A histidine in a loop of the target, a bacterial DUF4440 domain-containing protein, stands out at this site: both chains of the starting antibody Fv reach it. All structures and outcomes here are computed predictions, not laboratory measurements.

Target sequence: MPTPQKTLIDLEKKFWQSMVNQDTDTALEMLSEPSLMVSSHGAMKFDHASYRKMAEQGNMVVTSFELSDVEVVFPNDATAIVTYHVKQAVAPRGDGKKATQQEMNDSSTWVKNGKGWQCVMHTETPAEAAPTKH

Starting Fv: VH: QVQLVESGGGLIQPGGSLRLSCAVSGFSFDFQILTWVRQAPGKGLEWVSVISPNGRIYYADSVVGRFTISRDNSKNTLYLQMNSLRAEDTAVYYCASEEFMPFSSVPEEYWGQGTLVTVSS VL: DIQMTQSPSTLSASVGDRVTITCRASQSVYRYLAWYQQKPGKAPKLLIYDTSRLQSGVPSRFSGSGSGTEFTLTISSLQPDDFATYYCQQRSSNYRYTFGQGTKVDIK

This is the structural model for those sequences.
Amino acid sequence: MPTPQKTLIDLEKKFWQSMVNQDTDTALEMLSEPSLMVSSHGAMKFDHASYRKMAEQGNMVVTSFELSDVEVVFPNDATAIVTYHVKQAVAPRGDGKKATQQEMNDSSTWVKNGKGWQCVMHTETPAEAAPTKH
Amino acid sequence: QVQLVESGGGLIQPGGSLRLSCAVSGFSFDFQILTWVRQAPGKGLEWVSVISPNGRIYYADSVVGRFTISRDNSKNTLYLQMNSLRAEDTAVYYCASEEFMPFSSVPEEYWGQGTLVTVSS
Amino acid sequence: DIQMTQSPSTLSASVGDRVTITCRASQSVYRYLAWYQQKPGKAPKLLIYDTSRLQSGVPSRFSGSGSGTEFTLTISSLQPDDFATYYCQQRSSNYRYTFGQGTKVDIK
């Protein structure tokens, strides 16, 4: 039987894998309605219809990911906060050869209800803001 | 594939009004951070106004109270209503977009080619 | 609004020269600083974001550095395609992304 921590880590990975697979149905099973998303581009509230529109019609797609330094805290039995470092690659839709790799520090807030865990908020900020000089 | 096309520029007298449009194609308009940037002839770039996907709006001090930015997601169009125009508003007006991406910090940014507004007697 | 001041306003250089452009902010913009290139009659082109990260397709001879209030764009070996005007832009203030006044790089 997986630990509570492993359950949340597996859910986080499943969400990332759904983006790589462009499997929006799987992503929406894990997203609350609505959810909040914050990045260097700002903050936005998504309902399932708007998330699907962004995920399927956005110009850039996630092509790969690797999570590390994953931490999980449980403020209570129904709330989990996951933080991690991610190496991700993004490319223009349909042009995977132009992928750009990025390193980010991410967090997700998950809330448990009668249907299981749903992500209510995701944030990310750039990691390693400057490249290494040589 | 992605295109931004400005229109509505022209010659107008001081105190007059113009409405600029920026038609956007090739991606989901709803998630774009949309910006007007202007450049007077022979001068540098000046940020004018921005509207976020959540509808947050900001203006440069030089235009606040005179210009109104808006977006119509059903028409994939950004607008700039310019009232009480002054000679110093003479510029090429660019629209620019940056795609909101919750899982990337890469700026996916696009610019139009600009539309000229000339304010003179 | 955060004022951005570039120096020099113009410079003359030859192909192969190392070119350095400085940008100063009136208050800290942390690392949220971009550099743009603009050629006559064209829209600006993003070169560098987050101080030092190259946009896709930008040659590696371009680099950026700095933090807080002082930033530098460097072209390690100027090429004919690099004669243009360069602008810094701060992205620290909630969407109010102000530009420097520009630096024109002319052929010598």

Binder residues carry the prefix H: (heavy) or L: (light) and are numbered sequentially along each chain. Unprefixed residues, including that histidine, H41, belong to the target. Each variant is compared with the reference, the best design so far.

## Variant 1

The variant with F to V at position H:31, F to G at H:103 and R to L at L:53 is predicted to bind far more weakly than the starting design. No reliable pose emerges, so the cause is uncertain. In the reference, H:F31 lies against M44 and its neighbours, L:R53 hydrogen-bonds to target backbone, and H:F103 covers F15, W16, M19 and H122. Glycine has no side chain to cover that largely hydrophobic patch, a plausible contributor.

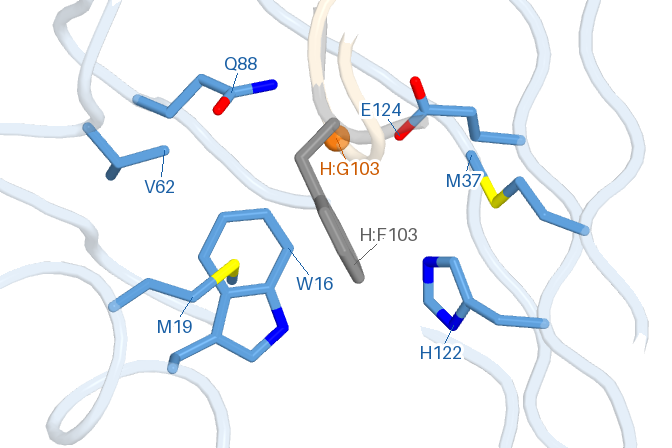
F to G at H:103 near target W16, M19 and H122, with the old side chain gray, the new residue orange and target residues blue. In every panel, a dashed line is a polar contact in that particular model; the text goes by what most predictions agree on, which may be fewer bonds.

## Variant 2

G to K at position H:26, with F to E at H:100, probably impairs binding severely. Position H:26 stays peripheral. H:F100 lies along H41 through M44 and against F46, whereas glutamate keeps only H41 and adds a hydrogen bond to S39. The pose shifts, suggesting that a charged group poorly replaces the ring.

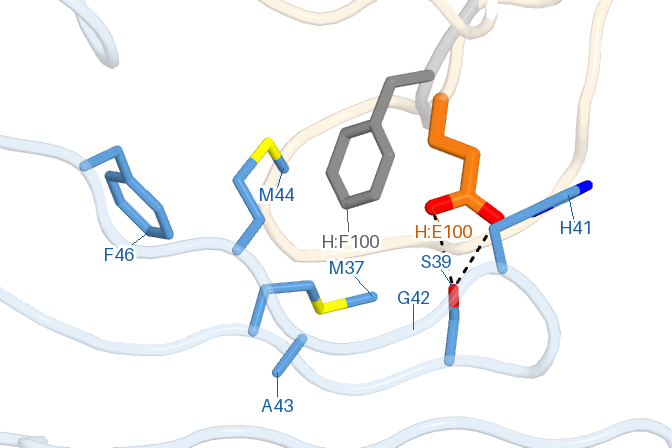
F to E at H:100, with target S39, H41, M44 and F46.

## Variant 3

Here D to E at position H:30 and R to D at L:31 are examined. Predicted binding is essentially unaffected. Either acid forms the salt bridge to K53, and neither residue at L:31 engages the target steadily. The starting design remains the reference.

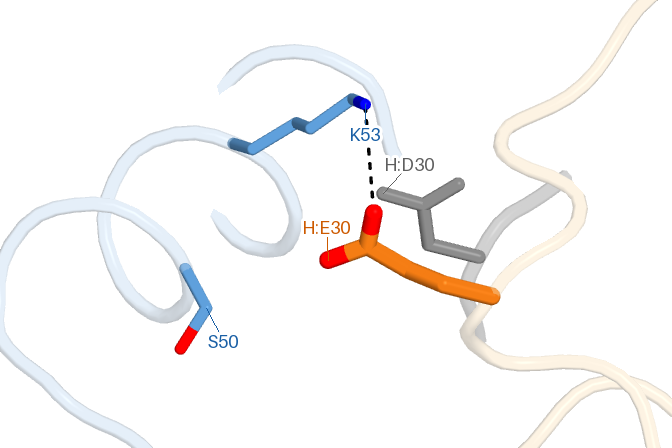
D to E at H:30, with target S50 and K53.

## Variant 4

The expected effect on affinity of S to P at position H:104, with S to T at L:52, is detrimental. Serine H:104 hydrogen-bonds to H41, E124 and Q102. Proline, lacking both hydroxyl and backbone NH, instead rests against M60, V62 and V90, which may not repay the lost bonds. L:T52 also loses the contact with P131.

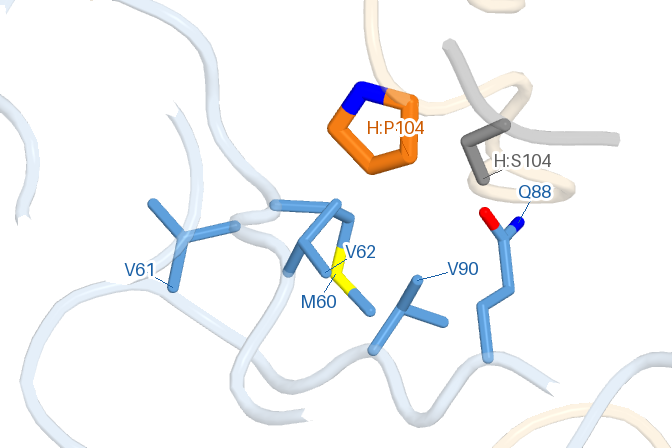
S to P at H:104, with the old binder laid onto the new pose, near target M60, V62 and V90.

## Variant 5

It would seem that S to P at position H:28, with P to F at H:53, leaves predicted affinity higher. Serine only grazes K53 and Q57, while H:P28 settles against both and G58. H:F53 extends a contact with M44 across H41, G42 and A43. Broader packing at either position could explain the gain, although the pose also shifts. Both changes enter the reference.

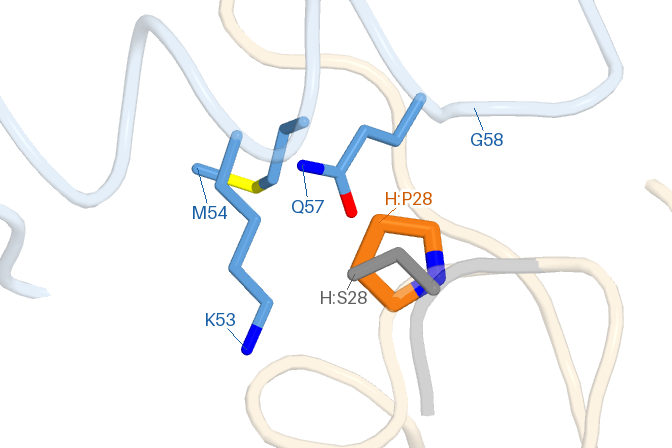
S to P at H:28, with target K53, Q57 and G58.

## Variant 6

The variant with S to N at position H:104 and Y to F at H:110 is a weaker predicted binder than the reference. Asparagine preserves the hydrogen bond that serine now makes to Q88. H:F110 still touches N59 but lacks the hydroxyl to bond with it, and H:E99 loses M60. Weaker anchoring to N59 and M60 may be responsible.

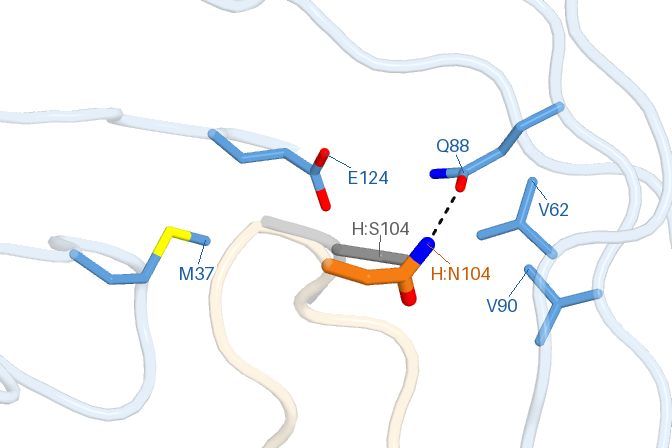
S to N at H:104, with target Q88, V90 and E124.

## Variant 7

E to L at position H:99, with R to P at L:53, probably impairs binding. H:E99 hydrogen-bonds to the backbone of N59 and M60, and L:R53 to Q102 and the backbone of A127. Neither replacement holds a steady contact, so the variant appears to give up two attachment points.

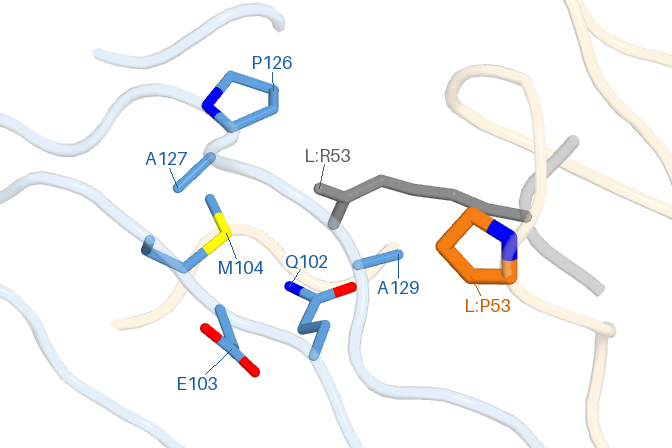
R to P at L:53, with target Q102, P126 and A127.

## Variant 8

Here F to V at position H:31 and Y to T at L:32 are examined. Modelled binding is enhanced, and both changes are carried forward. Valine keeps M44 and M54 but loses S50, and threonine brushes S40 where tyrosine has no steady partner. These local differences hardly explain the gain. New contacts elsewhere may contribute, including a hydrogen bond from H:N54 to the K45 backbone and L:D50 against P126.

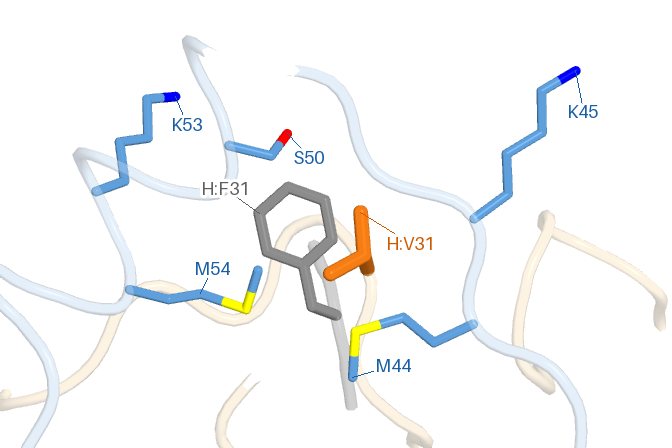
F to V at H:31, with target M44, S50 and M54.

## Variant 9

The expected effect on affinity of M to L at position H:101, P to V at H:107 and T to Y at L:32 is detrimental. Leucine keeps M60 and V90 but loses V61 and V62. H:V107 gains H41, and the restored tyrosine rests on S40. Elsewhere, H:F53 loses H41 and H:V31 loses M44. With gains and losses mixed, the contacts identify no single cause.

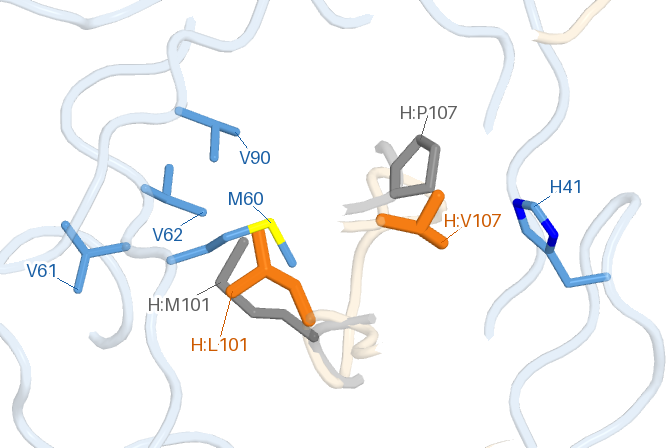
M to L at H:101 and P to V at H:107, with target H41, M60, V61, V62 and V90.

## Variant 10

It would seem that M to A at position H:101, F to W at H:103 and R to L at L:53 together leave predicted affinity higher. Tryptophan retains phenylalanine's contacts with F15, M19, C119 and H122 and adds E12 and W16, so its larger ring plausibly fills this site better. Alanine keeps M60 and V61 while giving up V62 and V90. Leucine trades arginine's hydrogen bonds for nonpolar contact with Q102 and keeps P126. All three changes enter the reference, their separate contributions unresolved.

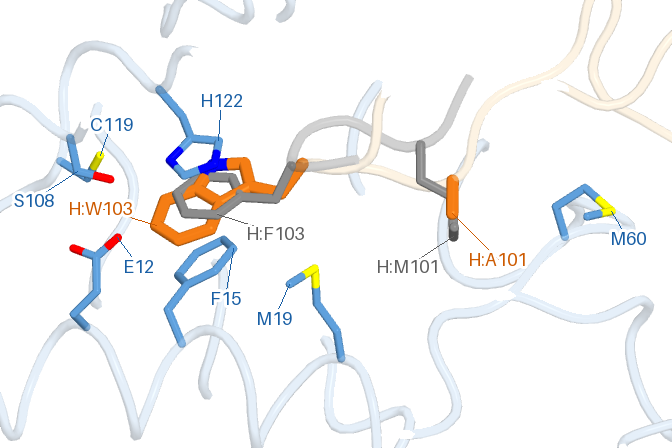
F to W at H:103 and M to A at H:101, with target E12, F15, M19, M60, C119 and H122.

## Variant 11

The variant with S to R at position H:105 and P to F at H:107 is predicted to bind far more weakly than the reference. Arginine stays engaged with H41 and E124 and reaches M104, but loses serine's side-chain hydrogen bond to E124. Phenylalanine touches H41, as proline does in the reference. H:A101 lifts away from M60 and V61, suggesting that the added bulk disturbs the seating of CDR-H3.

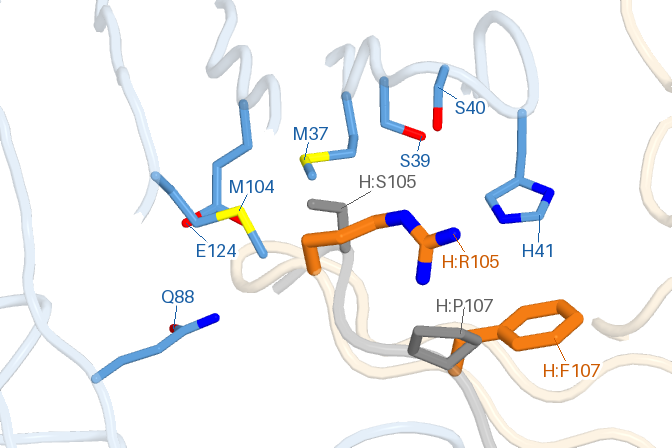
S to R at H:105 and P to F at H:107, with target H41, M104 and E124.

## Variant 12

W to E at position H:103, with Y to N at H:110, probably impairs binding severely. Glutamate hydrogen-bonds to H122 but loses E12, W16 and C119, and placing its charge against F15 and M19 is likely costly. The shorter H:N110 also forfeits tyrosine's hydrogen bond to N59.

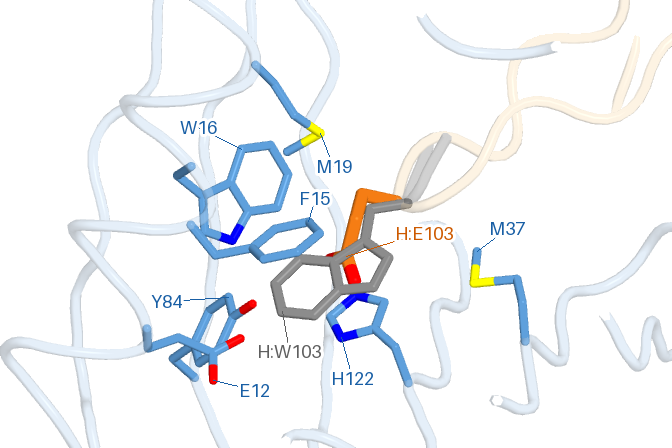
W to E at H:103, with target E12, F15, W16, M19 and H122.

## Variant 13

Here N to I at position H:54 and L to R at L:53 are examined. Predicted binding is greatly diminished. Isoleucine touches K45 but cannot reproduce asparagine's hydrogen bonds to the backbone of A43 and K45. Arginine recovers the bonds to Q102, E103 and A127 that it makes in an earlier reference, which makes H:54 the likelier, though unproven, source of the loss.

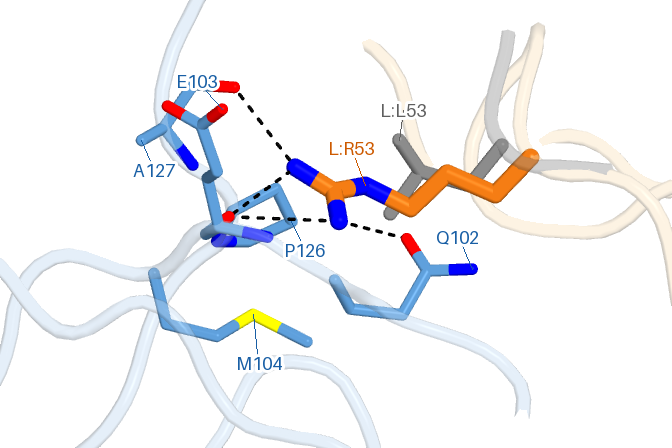
L to R at L:53, with target Q102, E103, P126 and A127.

## Variant 14

The expected effect on affinity of W to F at position H:103, V to A at H:106 and P to V at H:107 is strongly detrimental. Phenylalanine gives up E12 and W16. Alanine keeps V90 but loses Q88, T100 and Q102, while H:107 stays against H41. Shrinking two packed side chains at once probably leaves the site underfilled.

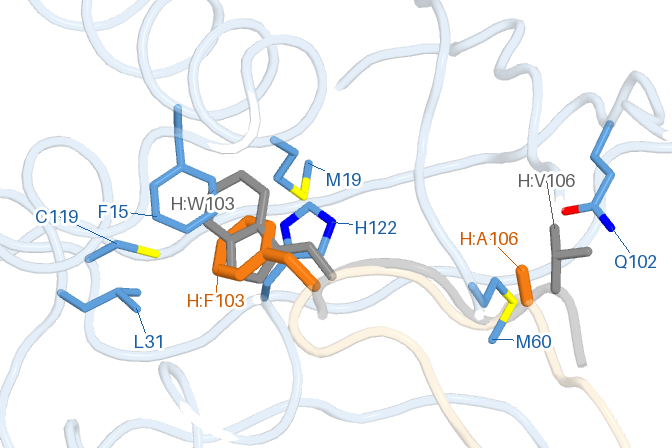
W to F at H:103 and V to A at H:106, with target F15, M19, Q102 and H122.

## Overall result

Variant 10 is the best design, with a confidently modelled interface and far stronger predicted binding than the start. It carries H:P28, H:V31, H:F53, H:A101, H:W103, L:T32 and L:L53.

Final Fv: VH: QVQLVESGGGLIQPGGSLRLSCAVSGFPFDVQILTWVRQAPGKGLEWVSVISFNGRIYYADSVVGRFTISRDNSKNTLYLQMNSLRAEDTAVYYCASEEFAPWSSVPEEYWGQGTLVTVSS VL: DIQMTQSPSTLSASVGDRVTITCRASQSVYRTLAWYQQKPGKAPKLLIYDTSLLQSGVPSRFSGSGSGTEFTLTISSLQPDDFATYYCQQRSSNYRYTFGQGTKVDIK

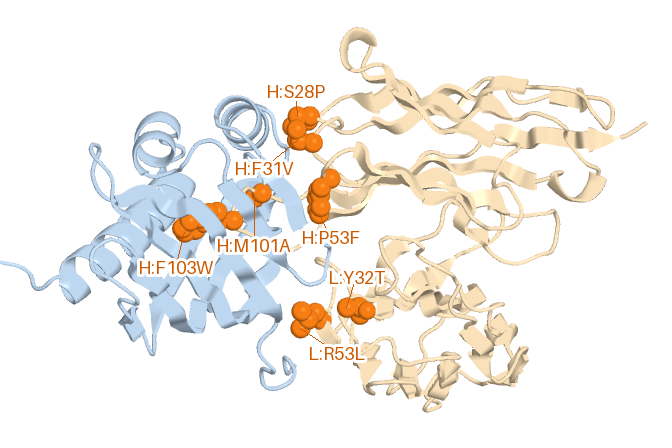
The final complex, with the target pale blue, the binder pale orange and side chains that differ from the start as orange spheres.

## What the target favors

Because changes come in groups, preferences at single positions are inferences. The predictions favor a large aromatic residue at H:103, with tryptophan covering F15, W16, M19 and H122. They also favor rings at H:53 and H:100 beside H41, proline at H:28 against K53 and Q57, and valine at H:106 against V90 and Q102. Smaller nonpolar residues suffice at H:31 and H:101, as does leucine at L:53.

The favored polar partners are H:N54 for the A43 and K45 backbone, H:E99 and H:Y110 for N59, and serines at H:104 and H:105 for Q88 and E124. Either acid at H:30 suits K53. The predictions argue against glutamate at H:100 or H:103, glycine at H:103, proline at H:104, added bulk at H:105 and H:107, and nonpolar replacements that remove the hydrogen bonds of H:54, H:99 or H:110.